The target is a phosphoglycolate phosphatase from Gammaproteobacteria, or possibly one domain of it. The site is a surface of helices, strands and loops that mixes hydrophobic and charged side chains.

The target sequence: MKSRSNKFWMFDFDGTLVDSESAIRKCYVSVTSKLAPARVSRAQTILIGPTLDESSREILGDSHLPLLDEFKQNFQCEYDSNTVFETLTYPQADRVIKFLHGRGDKMAIATNKRSGPTKALLKYYKWETFFEFVACIDQFASDKTKSDMVSRMLQQYPLFKKSFFVGDTLTDGYAAKNNKLNFVKAKYGYGDRQNWDDIPVYKSIDEIVELMLI

The starting minibinder, 93 residues long: SDLSLRDFLDDDSDDFDDDFDDDDDNFLSFFEATGFSPQDLIDLLADYLRRKFGFDDEDVEELRRRFANAENDEEFKRKWQAVKRFVAYKDRQ

Predicted structure:
Amino acid sequence: MKSRSNKFWMFDFDGTLVDSESAIRKCYVSVTSKLAPARVSRAQTILIGPTLDESSREILGDSHLPLLDEFKQNFQCEYDSNTVFETLTYPQADRVIKFLHGRGDKMAIATNKRSGPTKALLKYYKWETFFEFVACIDQFASDKTKSDMVSRMLQQYPLFKKSFFVGDTLTDGYAAKNNKLNFVKAKYGYGDRQNWDDIPVYKSIDEIVELMLI
Amino acid sequence: SDLSLRDFLDDDSDDFDDDFDDDDDNFLSFFEATGFSPQDLIDLLADYLRRKFGFDDEDVEELRRRFANAENDEEFKRKWQAVKRFVAYKDRQ
């Protein structure tokens, strides 16, 4: 007789559970318009998913890099106070989270999003209790990648070593690959058009409901 | 060479697939704990199958009828597993 076993899930947040592109981009465009108006077209076109530091550097470029600290602080003030709550969930995300939890699966979050806005949204959607841990990049040294963060969390939570990692960008794919996790590619997120040739993919999903069938 | 969802739902002899699934098969406890009704789950599944595979009203009605006829958790589980196998089959094509 086989013993009961639960599935384990690690989720990216932006582009995977929540559709935050419009809200995040709105803030980047707003801050860029105020501090570096010549760079607004870049704010309008960057890929959403990298860290605040990475995105700010990409928007500002070498020409405006001395504004980096002021830019990041303005983004944090504007985004964290209000614009973060314009974030939408992907269709059926709430029901899928409840389904996975209800059947006994264990879930966690590993995200490049800062802990403050991440926890605010988890509270806002009443998702706080579904996740065994919530790992956010600002809890780690500035030279750590998502892959490094996941590695550290797997040491602390070793049952998650058998996780499906659900994510939408190459950063997620490499985090899964480097940590030997089963990568589930969320095609509906932001990174589908990136070059995925080097990333093993367990399954590509067009909508989050498909997780219920895994 | 085109298998339908009905073909998978009619296959009652395939008991070995259940050996690798978790105790997520306990749908009665799941529905009680979450307030998520069997009808809610079937509706979600039907909507997905329409979007993904172009199921029409007849297909969805057959799906609903099959699940409505499940008399216990084990029957519900078998039908759920049949849908999972159908989706996996279609994904390979």

On one side of the site lie the target's Arg95, Phe99 and Arg103; on the other, acidic Asp206, Glu207 and Glu210 adjoin hydrophobic Val209, Met212 and Leu213. Every structure and binding outcome here is a computer prediction, not a measurement. Each mutant is made from, and compared with, the best design so far, the incumbent.

What does F36V/K84M do to the starting design? Predicted binding is essentially unchanged, and the incumbent stays. Binder Phe36 lies against the target's Arg95 and Phe99, whereas the smaller valine only grazes Arg95. Met84 gives up the lysine's hydrogen bond to the backbone of target Ile214, but escapes the like charges of Lys7 and Arg103 and rests on Leu213 and Ile214. The pose shifts, and gains and losses may cancel.

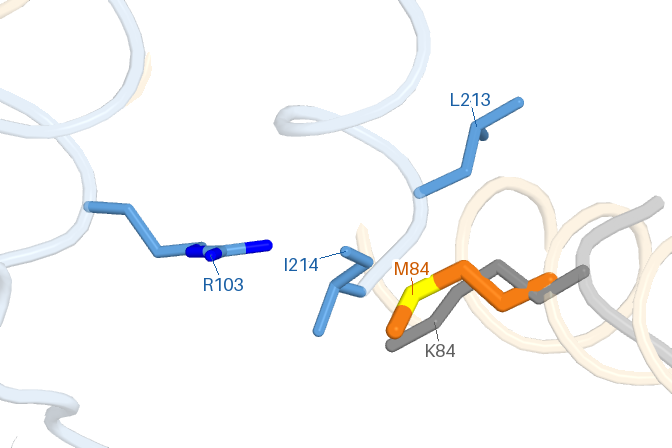
K84M beside target Arg103, Leu213 and Ile214, with the old side chain gray, the new one orange and the target's residues blue. Here and below, any dashes link polar atoms that lie close in one sampled model; the discussion ignores those that don't recur across predictions.

How about D18F/R51Q? This mutant is expected to be a much weaker binder. Binder Arg51, in helix 3, forms a salt bridge with target Glu207, which neutral glutamine hardly reaches. Phe18 replaces a loop aspartate with no stable contact and merely brushes the target's Ser3. The missing charge pair is the likelier cause, though the replacements are not tested separately.

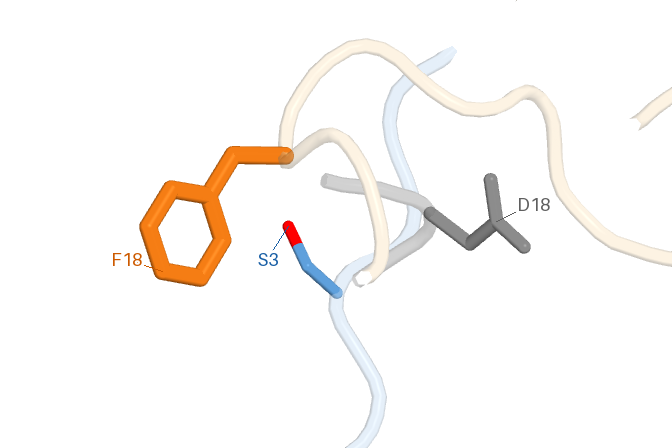
D18F near target Ser3, with the old binder overlaid on the new pose.

Where does D18N/D19E/L41T/D91A lead? To a predicted loss. Binder positions 18 and 19 hold no lasting contact before or after. Thr41 still meets target Phe99, but with less hydrophobic surface to offer than leucine. Ala91 drops the aspartate's salt bridge to target Lys203, along with its unfavorable proximity to Glu210. As the pose moves, binder Lys52 also loses its bridge to Glu210, so several causes are possible.

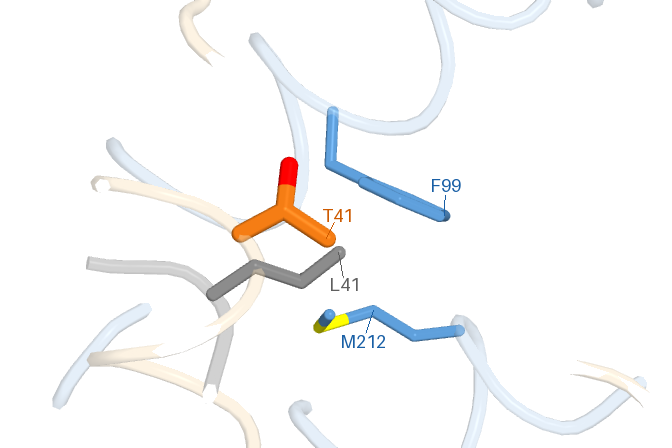
L41T with target Phe99 and Met212.

What follows from D21R/F36I/D40P/Y48I? The combination is predicted to diminish binding sharply. Binder position 21 remains out of contact, and Ile36 loses the phenylalanine's hold on target Arg95 and Phe99. Ile48 keeps Val209 and Leu213 but lacks the tyrosine's contacts with Glu207 and Glu210, including a hydrogen bond. Pro40 removes the salt bridge to target Arg95 and, having no backbone amide hydrogen, may disturb helix 3. Blame cannot be assigned to any single replacement.

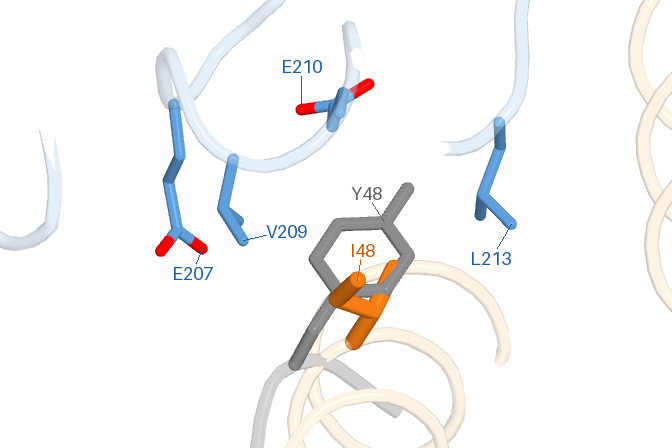
Y48I among target Glu207, Val209, Glu210 and Leu213.

And if the replacements are S29R/F30G/T34S/F36I? They are predicted to boost binding, and this mutant becomes the incumbent. Binder position 29 makes no steady contact either way. Gly30 surrenders the phenylalanine's packing on target Phe99 and Gly102, but neighboring Phe31 now covers both, plus Arg103. Where threonine only skimmed the target, Ser34 hydrogen-bonds to His101 and the backbone of Gly102. Ile36 keeps target Arg95 and Phe99 and adds Lys98. Removing a bulky ring may let helix 2 settle differently, but the credit belongs to the whole set.

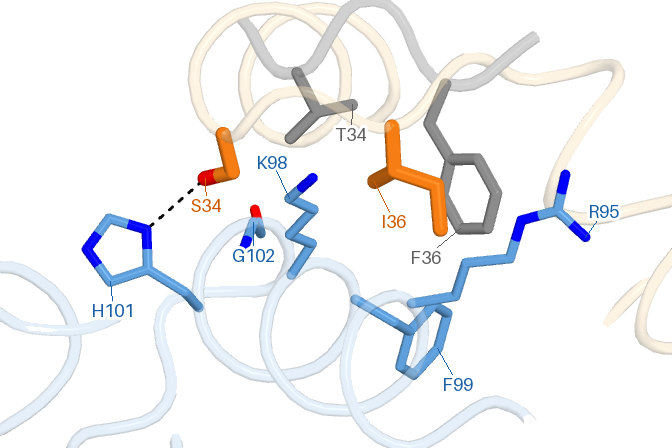
F36I and T34S with target Arg95, Lys98, Phe99, His101 and Gly102.

What happens when D40E/Y48I is added? The result is a predicted gain, and both replacements are carried into a new incumbent. Binder Glu40 preserves the salt bridge to target Arg95 with a longer reach. Ile48 lies on Glu210 and Leu213, releasing the tyrosine's contacts with Glu207 and Val209. The pose shifts: binder Phe31 largely withdraws, Phe27 and Ser34 meet target Phe99, and Asn26 meets Arg103. Y48I also appeared in a much weaker mutant, so its effect there may have depended on its company, notably Pro40.

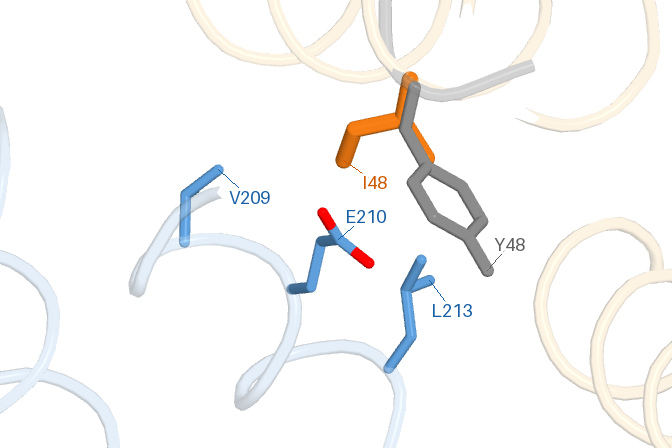
Y48I with target Val209, Glu210 and Leu213, the old binder superposed on the new pose.

Does E32A/R66S make a difference? Predicted binding stays about level, and the incumbent is kept. Neither binder position, in helices 2 and 4, holds on to the target before or after, which probably explains why both can shed a charge.

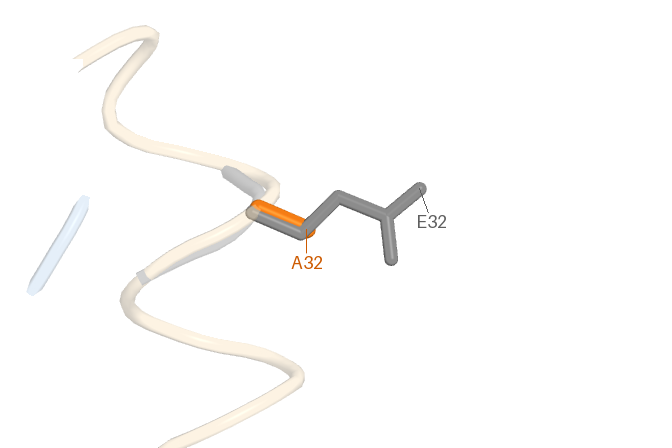
E32A, with no target residue near enough to draw.

What about F31D/R51K? Here the predicted loss is large. Binder Arg51 by now bridges target Asp206, Glu207 and Glu210; lysine keeps the charge but pairs only with Glu207. Arginine's broad guanidinium group seems better suited to a cluster of acids. Meanwhile Asp31 abandons a faint contact with target Phe99, and binder Asn26 and Ser34 lose packing, so the damage may be shared.

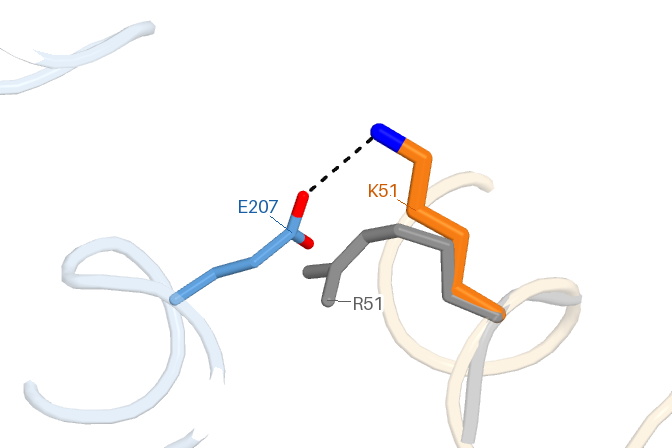
R51K at target Glu207, with the old binder overlaid on the new pose.

How does N26I/F31V/R51W/V87P fare? It is expected to be a far weaker binder. Binder Ile26 still leans on target Arg103 but cannot make asparagine's hydrogen bond to its backbone, while Val31 gains a firmer contact with Phe99. Trp51 forfeits the salt bridges altogether. Pro87 replaces a peripheral valine and may distort helix 5, where binder Trp80 comes off target Met212 and Leu213. Every mutant lacking Arg51 has fallen steeply, which suggests, without proving, that the arginine matters.

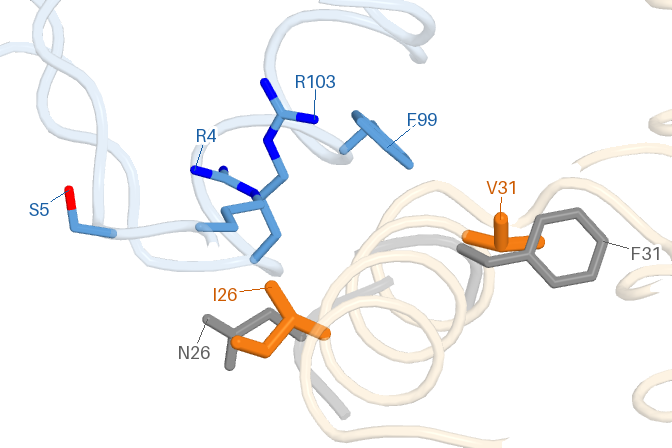
N26I and F31V with target Arg4, Ser5, Phe99 and Arg103.

What comes of R29S/G30D/I36M/D91E? These replacements are predicted to diminish binding greatly. Binder Ser29 loses only a glancing contact, and Glu91 keeps the bridge to target Lys203. Met36 retains Arg95 and trades Met212 for Lys98 and Phe99. Gly30 sits lightly against target Lys98, Phe99, Gly102 and Arg103, whereas aspartate grazes only Gly102. The pose shifts, bringing binder Phe31 back in as Asn26, Phe27 and Ser34 lose packing. Perhaps a side chain at 30 obstructs the incumbent's fit.

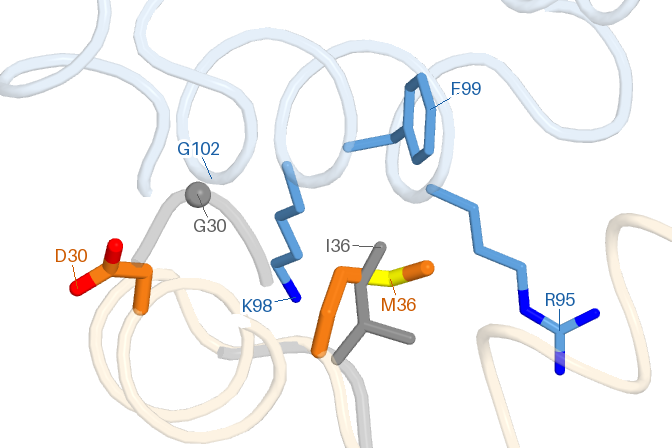
I36M and G30D with target Arg95, Lys98, Phe99 and Gly102, the old binder superposed on the new pose.

What is the effect of F27M/E40K/L44F/V87I? A steep predicted loss. Binder Lys40 turns the salt bridge with target Arg95 into a meeting of like charges. Met27 has only a tenuous hold on Phe99, where phenylalanine packed. Phe44 leaves target Gln92, keeps Val209 and reaches Glu210 and Leu213, while binder Arg51 and Lys52 lose packing against the acids. Ile87 stays marginal, like the valine. Charge reversal is a plausible cause, and crowding at 44 another.

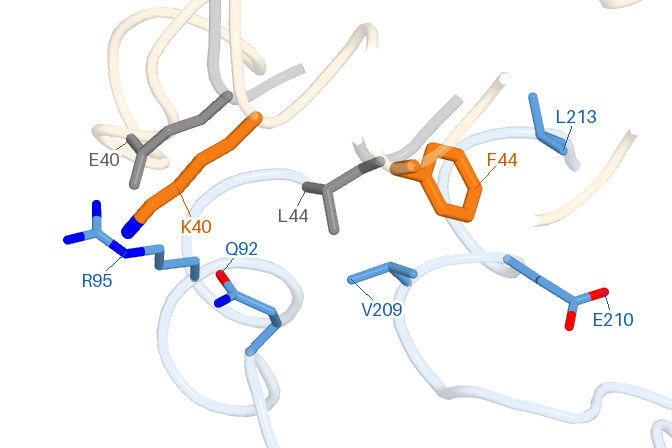
L44F and E40K with target Gln92, Arg95, Val209, Glu210 and Leu213.

How does E75D/W80F compare? It is expected to bind about as well as the incumbent, which stays. Binder position 75 is out of contact in both. Trp80 covers target Met212 and Leu213; phenylalanine keeps Leu213, and binder Lys84 adds packing on Ile214. A smaller aromatic ring apparently suffices here.

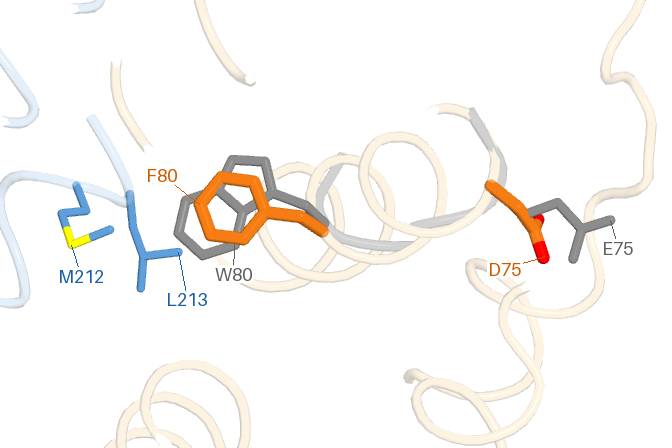
W80F and E75D, with target Met212 and Leu213.

And D22Y/W80R? This pair is predicted to diminish binding severely. Binder Tyr22 gains contacts with target Ser3 and Arg4, where aspartate only brushed Ser5. But Arg80 lets go of both Met212 and Leu213, and binder Lys84 also slips off Leu213. Since phenylalanine is tolerated at 80, the likely trouble is a charged side chain facing a hydrophobic patch.

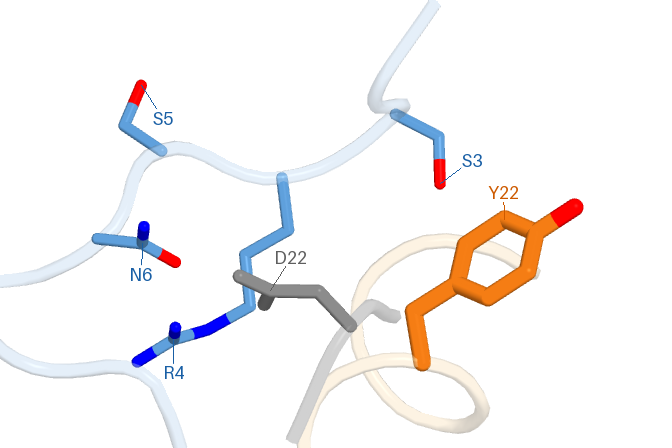
D22Y with target Ser3, Arg4, Ser5 and Asn6.

What does E40K/K84S bring? The mutant is expected to be a much weaker binder. Binder Lys40 loses the bridge to target Arg95 and just grazes Gln92. Ser84 stays on Leu213 and avoids nearby positive charges, but loses the hydrogen bond to Ile214's backbone. Binder Phe27 also moves from target Phe99 to Arg103. Methionine at 84 gave up the same bond in an earlier design without a net cost, so suspicion falls more on position 40.

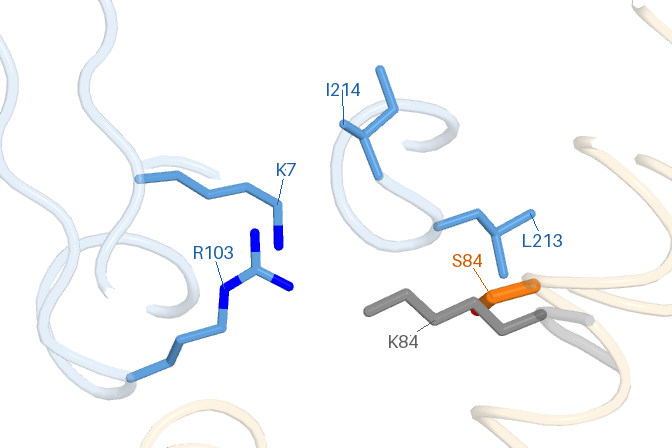
K84S with target Lys7, Arg103, Leu213 and Ile214.

What about D23N/I36V/L41I/L44M? The predicted loss is large, conservative as the replacements look. Binder position 23 stays out of contact, and Val36 exchanges target Arg95 and Met212 for Lys98. Ile41 picks up Phe99 where leucine only skimmed Met212. Met44 leaves Gln92 but spreads over Arg95, Val96, Val209 and Met212. Elsewhere, binder Phe27 loses target Phe99, and Arg51 loses its bridges to Asp206 and Glu210. Those indirect losses may outweigh the added packing.

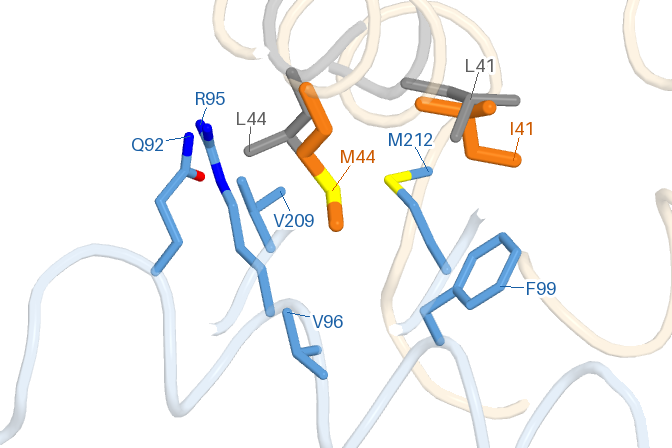
L44M and L41I with target Gln92, Arg95, Val96, Phe99, Val209 and Met212, the old binder overlaid on the new pose.

The best design overall therefore carries S29R/F30G/T34S/F36I together with D40E/Y48I. It is predicted to bind more strongly than the starting design, and its interface is modelled with confidence.

Its sequence: SDLSLRDFLDDDSDDFDDDFDDDDDNFLRGFEASGISPQELIDLLADILRRKFGFDDEDVEELRRRFANAENDEEFKRKWQAVKRFVAYKDRQ

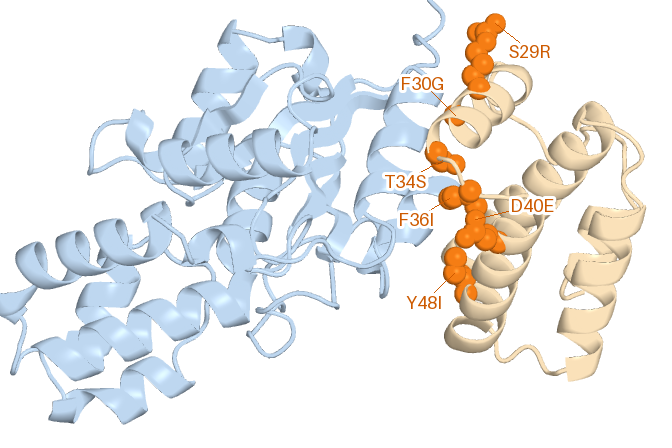
The whole final complex, with the target pale blue, the binder pale orange and side chains that differ from the start as orange spheres.

So what does this target want from a binder? Bearing in mind that no replacement is tested alone, the predictions favor matched charges around a hydrophobic center. Binder position 51 does best as arginine, joining Lys52 against the target's Asp206, Glu207 and Glu210. Position 40 calls for an acid facing target Arg95, and Asp91 pairs with Lys203. Between the charges, the favored binder side chains are aliphatic Ile36, Leu44, Leu45 and Ile48 and an aromatic ring at 80, together covering target Val209, Met212 and Leu213. In helix 2, binder Phe27 rests on target Phe99 and Asn26 bonds to Arg103's backbone, with small residues at 30 and 34.

The predictions argue against replacing binder Arg51, even with lysine, against positive charge at 40 or 80, and against proline in the contact helices. They also counsel against extra packing that comes at the expense of the salt bridges.